Scientist: An exposed loop tryptophan marks this site on an NlpC/P60 domain-containing protein from Streptosporangiaceae.

The target sequence is: MPRTEAAPKAESIGRREPEAGNPGEIAVAAAKSWLGTPYTWGGGNGKGPSRGVGRGAGRIGFDCSGLMMAAWAKAGVNLAHYTGTQIRQGRPVAIKDLRPGDLMFFGGTRAHPAHVGMYIGAGTMIHAPKTGDVVRKVNVLNSKHYMSIFRGATRPSSTN

The starting minibinder, 63 residues long, is: QEYYTKEEEFLSVMKFIADQVLAAKKGITSYKDIEFMIENLPGFSEEEKKILRDFVKLAKKLQ

Co-folded model of the target and the binder:
Amino acid sequence: MPRTEAAPKAESIGRREPEAGNPGEIAVAAAKSWLGTPYTWGGGNGKGPSRGVGRGAGRIGFDCSGLMMAAWAKAGVNLAHYTGTQIRQGRPVAIKDLRPGDLMFFGGTRAHPAHVGMYIGAGTMIHAPKTGDVVRKVNVLNSKHYMSIFRGATRPSSTN
Amino acid sequence: QEYYTKEEEFLSVMKFIADQVLAAKKGITSYKDIEFMIENLPGFSEEEKKILRDFVKLAKKLQ
Repeated sequence: MPRTEAAPKAESIGRREPEAGNPGEIAVAAAKSWLGTPYTWGGGNGKGPSRGVGRGAGRIGFDCSGLMMAAWAKAGVNLAHYTGTQIRQGRPVAIKDLRPGDLMFFGGTRAHPAHVGMYIGAGTMIHAPKTGDVVRKVNVLNSKHYMSIFRGATRPSSTN
Repeated sequence: QEYYTKEEEFLSVMKFIADQVLAAKKGITSYKDIEFMIENLPGFSEEEKKILRDFVKLAKKLQ
């Protein structure tokens, strides 16, 4: 006999209010609003682009993990400003299950990835790539470079 | 360099590390990750890294 799991009766709610939005979609919208922002080492905070550190102290912008932190802060998720922490701040996601907002990690080691970007759908990610560059899109799933050094993907979530 | 001196560079990194300590107190990151970041700072001497490590040790105790 099939289990009579009383799945929530969302159907009977009728014409519901507009959804508040998927957290990943909120993060993607935030990241897209920052396309063209300069890369700067240590740049980014919970509000948006910020003054970098070290050689980046004279510029306002993002580094790779700072962009992820700022974007997900708009969705209410507090990410650390470090790839090695960010890879653990949610659940692992297989490439076939990627959704917009998921973080993709590259290079270094799995424990300490060198780079992170945000998947935005259609095989594409947004990232802050390096000094001298800007926040931009890349067709990541068709990139031999990125896929050869892929370390995993994470779907951010808050911890209680 | 016109945008920062060695002193300004060090102080900006110390500010960044302080922000990470605040994040660690909130459970967003860990002190182990902060220590790893300090050890891998490019262009910093062991003396500079020791100062940053000592700062983290003190800040950790102060709650």

How do they meet?

Colleague: Every structure and binding outcome here is computed, and none is measured. The binder's opening loop and first helix lie along target residues V53 to R55. Its second helix and the flanking loops reach target W41, H112 and the stretch from N78 to Q89. Each mutant is built on and compared with the template, meaning the best design so far.

Scientist: Evaluate S12L: better binder, worse binder, or equivalent?

Colleague: A worse binder by prediction, so the template stays. Binder S12, in the first helix, hydrogen-bonds to the backbone of target G54. Leucine has no hydroxyl for that bond and only grazes target V53. Binder Y4 also shifts from target G54 and R55 to R51.

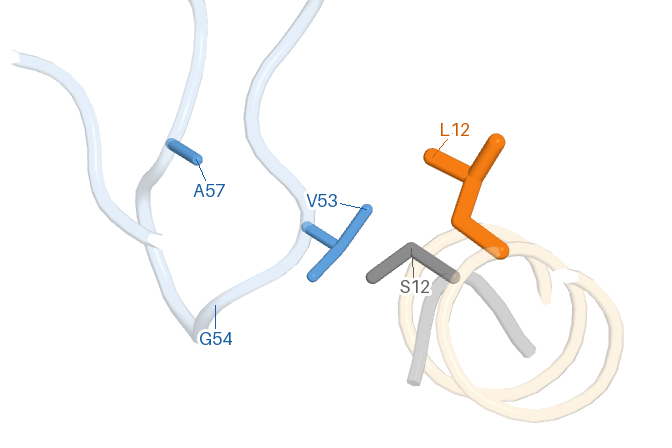
S12L is shown with the old side chain gray, the new one orange, and target V53, G54 and A57 blue. Each close-up shows one of several predicted models, with close polar atoms joined by dashes; only those that persist from model to model count as bonds in the text.

Scientist: How do Y4R, E9R and Q20F together affect recognition of the target?

Colleague: Predicted recognition suffers greatly. In the template, binder Y4 rests on target G54 and R55, binder E9 on target G54, and binder Q20 brushes target H81. The mutant cannot be placed reliably. Two new arginines may be repelled by this arginine-rich target loop, but no substitution can be blamed individually.

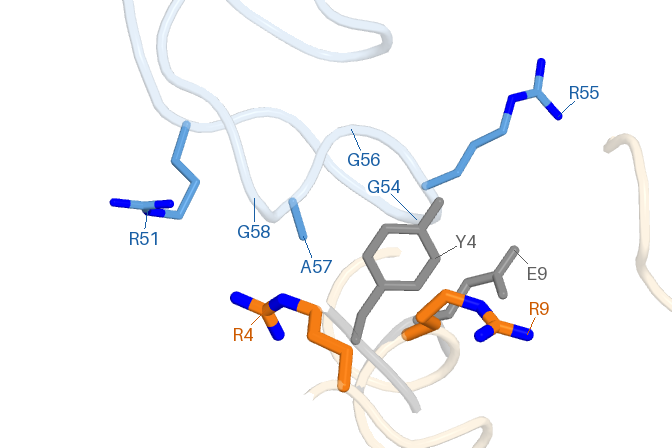
Y4R and E9R are shown with target R51 and G54 through G58.

Scientist: Claim: the F36M mutant and the template bind about equally. True or false?

Colleague: False; the mutant is predicted to bind worse. Binder F36, in the second helix, lies against target Y82 and H112, whereas methionine keeps only H112. A flat ring may fit these aromatic neighbours better than a flexible chain. Binder Y4 also loses hold of target R55.

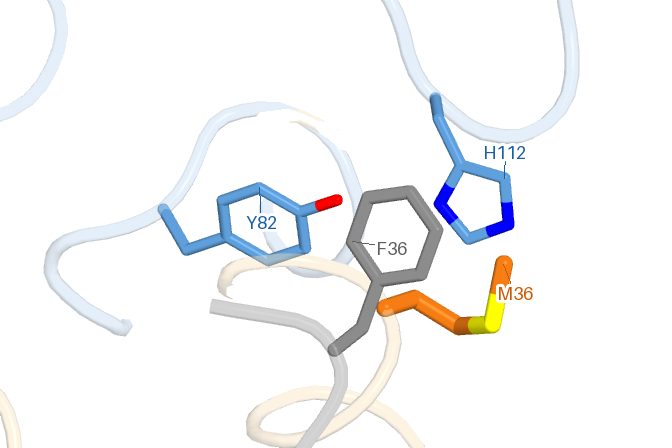
F36M is shown with target Y82 and H112.

Scientist: Is the M37Q mutant going to bind worse?

Colleague: No, it is predicted to bind better, and it becomes the template. Binder M37, in the second helix, sits against target Y82. Glutamine keeps that contact and adds a hydrogen bond to the backbone of target H81. A similar reach with a polar tip probably explains the gain.

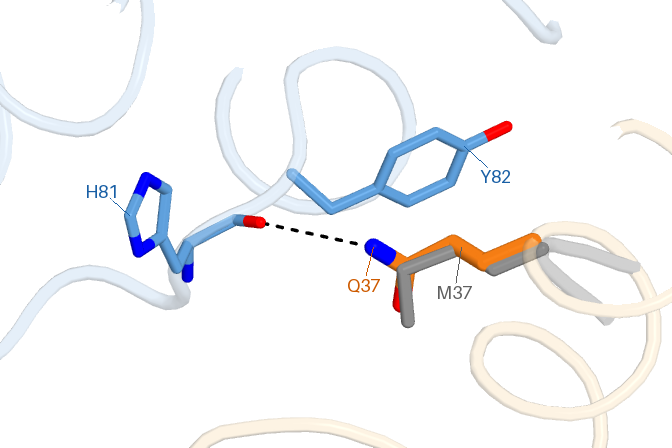
M37Q is shown with target H81 and Y82.

Scientist: Is G43D better, worse, or equivalent?

Colleague: Equivalent in the predictions, so the template keeps glycine. Binder G43, in the loop after the second helix, has no stable target contact. Aspartate forms a salt bridge with target R55, but the cost of shedding water or altering the loop may offset it.

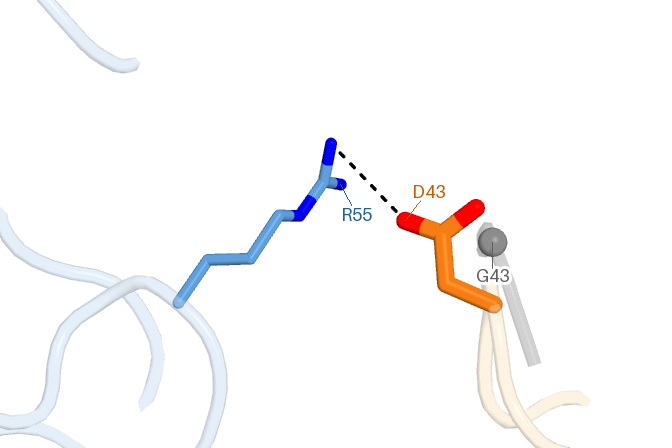
G43D is shown with target R55.

Scientist: Help me understand what I28G does to recognition.

Colleague: Modelled recognition suffers badly. Binder I28, in the loop between the helices, nestles against target N78 and A80 while its backbone hydrogen-bonds to target Q89. Glycine leaves only glancing contacts, and binder Q37 loses its bond to target H81. Removing the side chain probably loosens the whole region.

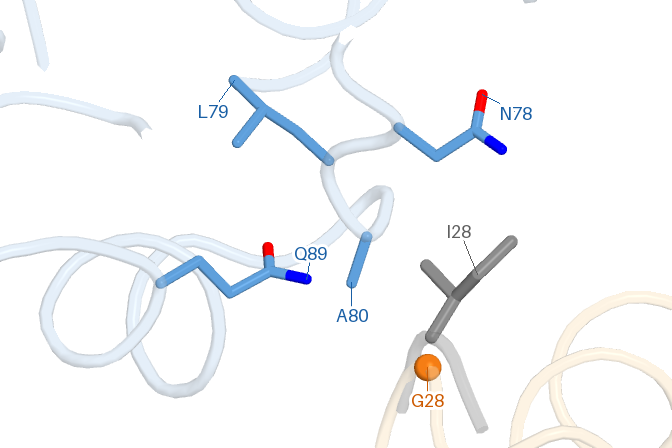
I28G is shown with target N78, L79, A80 and Q89.

Scientist: True or false: I28L binds about as well as the template?

Colleague: False; it is expected to bind worse. Leucine still touches target N78 but loses A80 and the backbone bond to Q89, although binder E9 gains contact with target R55. Since leucine and isoleucine are the same size, the position of the branch seems to matter.

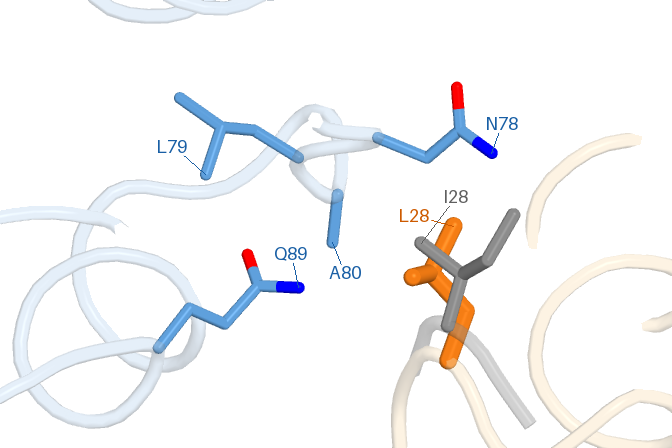
I28L is shown with target N78, L79, A80 and Q89.

Scientist: Will D33S bind the target worse?

Colleague: Yes, far worse by prediction. Binder D33, in the second helix, touches target Y82, hydrogen-bonds to target T85 and forms a salt bridge with target R88. Serine, shorter and uncharged, keeps only the Y82 contact, and the bond from binder Q37 to target H81 also goes. The carboxylate appears to anchor this helix.

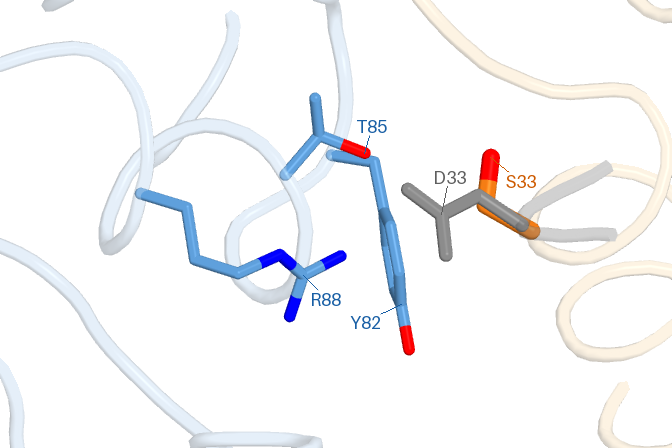
D33S is shown with target Y82, T85 and R88.

Scientist: Evaluate F36H with I38V and F44L: better, worse, or equivalent?

Colleague: A better binder by prediction, and all three enter the template. Binder H36 rests on target H112, as phenylalanine does in the outgoing template. Binder positions 38 and 44 have no lasting target contact before or after. Farther away, binder E2 gains a backbone-to-backbone hydrogen bond with target G58, while binder S12 loses contact with target V53. The local contacts don't explain the gain, and no single substitution can take the credit.

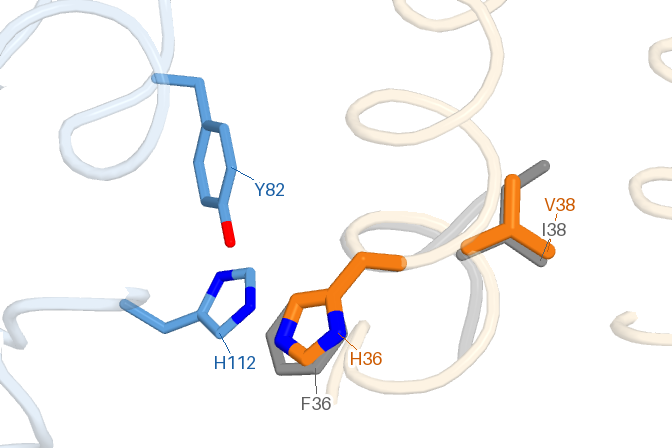
F36H and I38V are shown with target Y82 and H112.

Scientist: I wonder how Q1E, Y4L and S12Y together affect recognition.

Colleague: Computed recognition suffers. Binder Q1 only skims target G58 and R59, and glutamate gains a salt bridge to R59. However, leucine at binder position 4 keeps only target A57, losing tyrosine's hydrogen bond to R51 and contact with G58. Binder Y12 leans on target R51 and A57 in place of serine's bond to G54. The lost hydrogen bonds may outweigh the new charge pair.

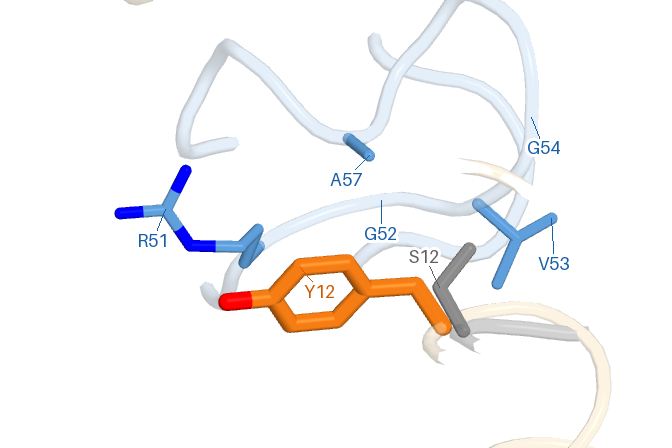
S12Y is shown with target R51 through G54 and A57.

Scientist: Claim: S12K and the template bind about equally. Is that true?

Colleague: No, the mutant is predicted to bind far worse. Lysine lies against target V53 but gives up the bond to G54. Binder E2 and Y4 also lose their bonds to target G58 and R51. Leucine, tyrosine and lysine all miss the G54 bond, suggesting that a small hydroxyl suits this close approach to the target backbone.

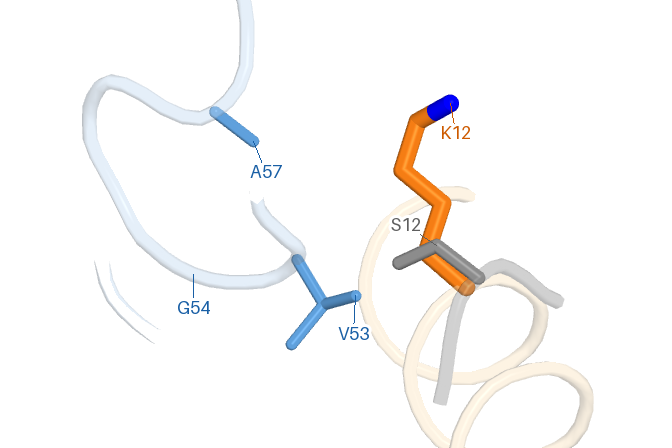
S12K is shown with target V53, G54 and A57.

Scientist: Is E9K going to weaken binding?

Colleague: Yes, predicted binding is worse. Binder E9, in the first helix, touches target G54 and R55. Lysine keeps only G54, and binder E2 loses its bond to target G58. Placing a positive charge beside an arginine is a plausible cause.

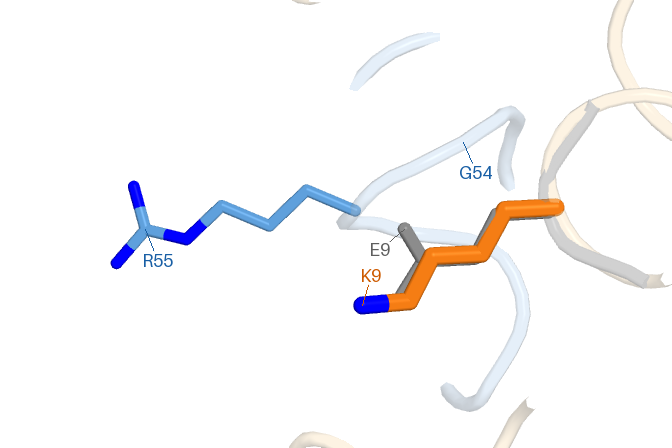
E9K is shown with target G54 and R55.

Scientist: Do E9D, Q37E and L41Y together make a better, worse, or equivalent binder?

Colleague: A far worse one, as modelled. In the template, binder E9 meets target G54 and R55, binder Q37 meets target Y82, and binder L41 meets the target tryptophan, W41. The mutant has no dependable docked arrangement. The shorter acid, the added charge or the bulkier ring could each contribute.

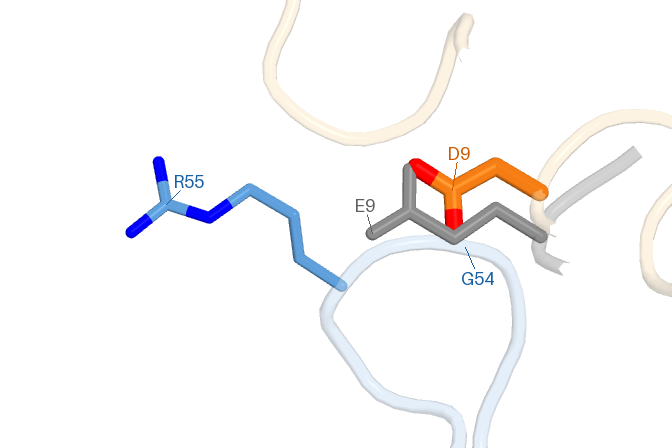
E9D is shown with target G54 and R55.

Scientist: What is the effect of D33E on recognition?

Colleague: Recognition is predicted to suffer severely. Aspartate engages target Y82, T85 and R88, but with glutamate the binder's placement is too uncertain to read contacts. The charge is unchanged and the chain is just one carbon longer. Taken with D33S, this suggests the position needs both the charge and an exact reach.

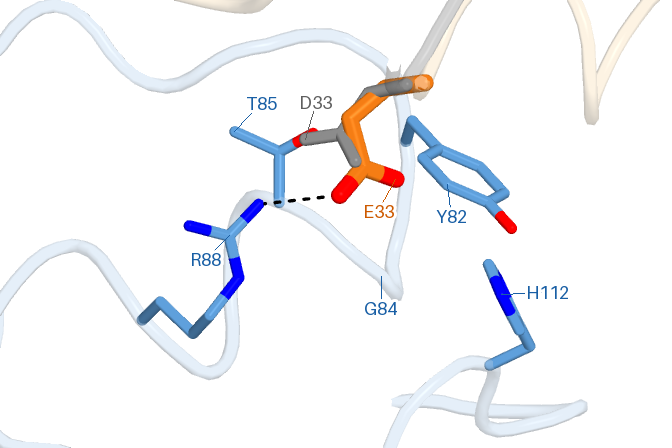
D33E is shown with target Y82, G84, T85, R88 and H112.

Scientist: True or false: G43D on the present template leaves binding about the same?

Colleague: False; it is predicted to bind better and becomes the template. Where glycine has no settled contact, aspartate both lies against target R55 and forms a salt bridge with it. On the earlier template it makes only the bridge. The intervening substitutions, including neighbouring F44L, may position this binder loop more favorably.

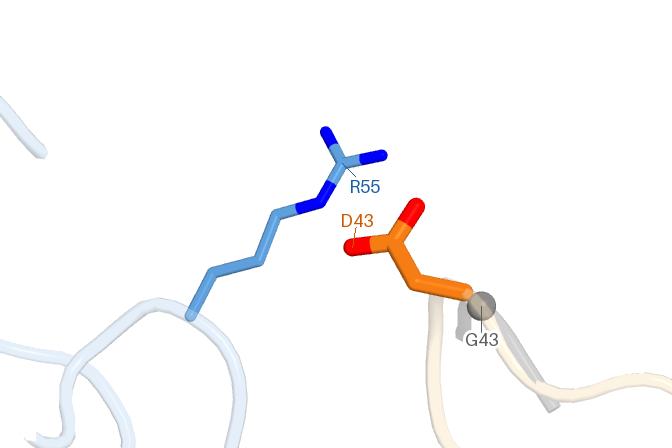
G43D is shown with target R55.

Scientist: Does T29M bind worse?

Colleague: Yes, according to the prediction. Binder T29, in the loop between the helices, hydrogen-bonds to target T85. Methionine trades that for contact with target A80 and Y82, and binder I28 loses target N78 and Q89. The bond to target H81 passes from binder Q37 to Q20. The longer side chain seems to unseat the loop.

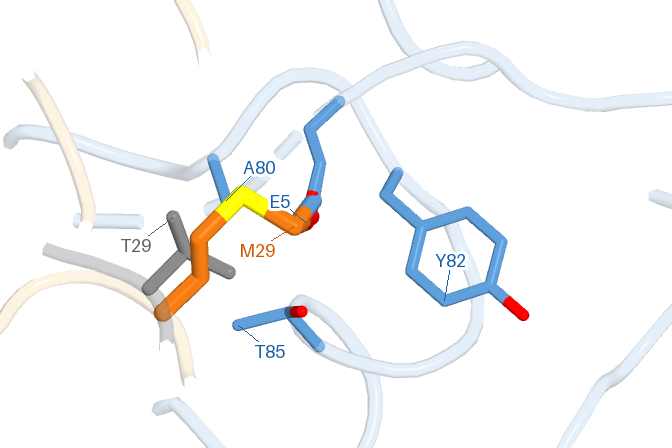
T29M is shown with target E5, A80, Y82 and T85.

Scientist: Evaluate F16K: better, worse, or equivalent?

Colleague: A far worse binder by prediction. Binder F16, in the first helix, spans target V53 and H81. Lysine keeps only V53, and binder Q37 loses its bond to target H81. The broad ring probably ties the two parts of the site together.

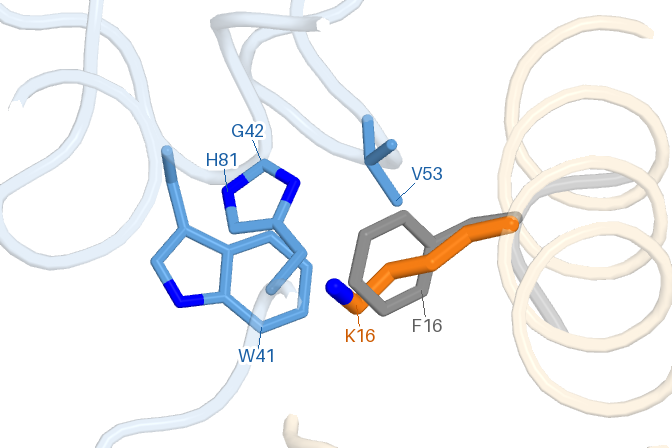
F16K is shown with target W41, G42, V53 and H81.

Scientist: How does T29N change recognition?

Colleague: Modelled recognition suffers. Asparagine touches target A80 and T85 without making threonine's hydrogen bond. Binder S12 regains target V53 and binder H36 bonds to target H112, but these do not compensate. As with methionine, losing the T85 bond is a likely cause, so polarity alone seems insufficient.

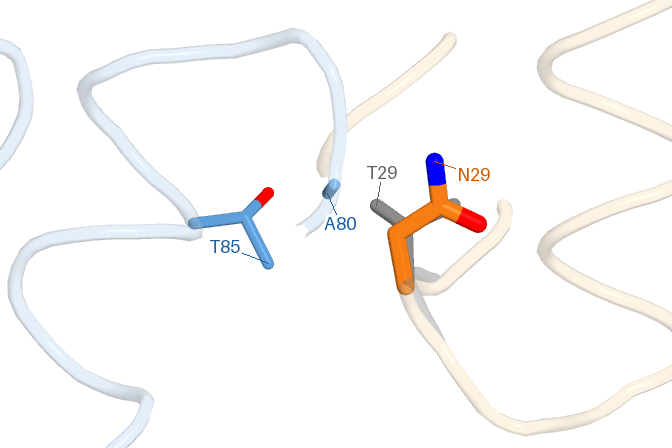
T29N is shown with target A80 and T85.

Scientist: Claim: F16V and the template bind about equally. True or false?

Colleague: False; predicted binding is far worse. Phenylalanine reaches target V53 and H81, while the valine mutant yields no trustworthy placement. Valine is hydrophobic but short, and lysine is long but narrow and charged, so both results point to a need for the large ring.

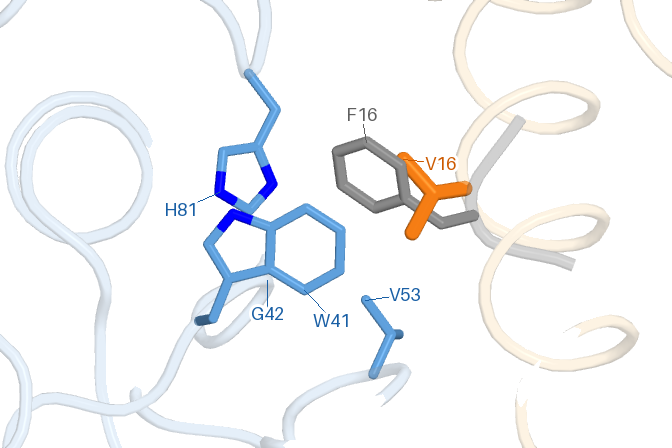
F16V is shown with target W41, G42, V53 and H81.

Scientist: Which design is best overall?

Colleague: The one carrying F36H, M37Q, I38V, G43D and F44L. It is predicted to bind far better than the start, with a confidently modelled interface.

Its sequence is: QEYYTKEEEFLSVMKFIADQVLAAKKGITSYKDIEHQVENLPDLSEEEKKILRDFVKLAKKLQ

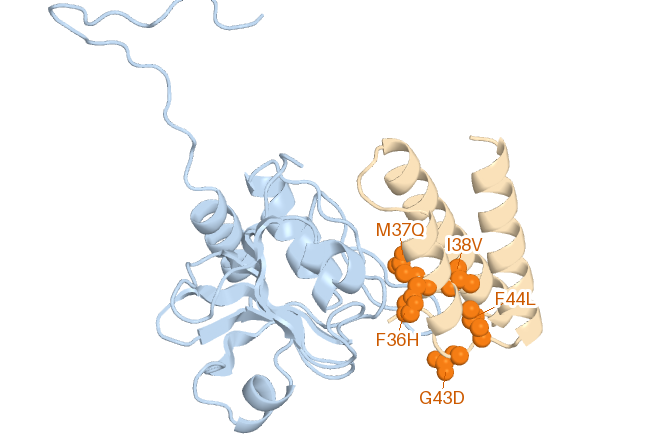
The final complex is shown with the target pale blue, the binder pale orange, and side chains that differ from the start as orange spheres.

Scientist: What does this target want from a binder?

Colleague: The predictions favor a closely fitted centre. On the binder, that means a large ring at 16 across target V53 and H81, isoleucine at 28 against target N78 and A80, and aspartate at 33 for target T85 and R88. They also favor well-placed hydrogen bonds, from binder S12 and Q37 to the backbone of target G54 and H81, and from binder T29 to target T85.

Around the edges, the favored design keeps a ring at binder position 36 beside target H112, and binder L41 and P42 on target W41, though neither of those two is tested alone. The target's arginine-rich loop is met by binder Y4 and the acidic E2, E9 and D43, with the benefit of D43 depending on the template.

The predictions argue against positive charges facing that loop, bulky replacements for the binder's small hydroxyl residues at 12 and 29, and smaller side chains at 16 or 28. Even I28L and D33E lower predicted binding, so at these positions the shape and reach of a side chain matter along with its chemical class.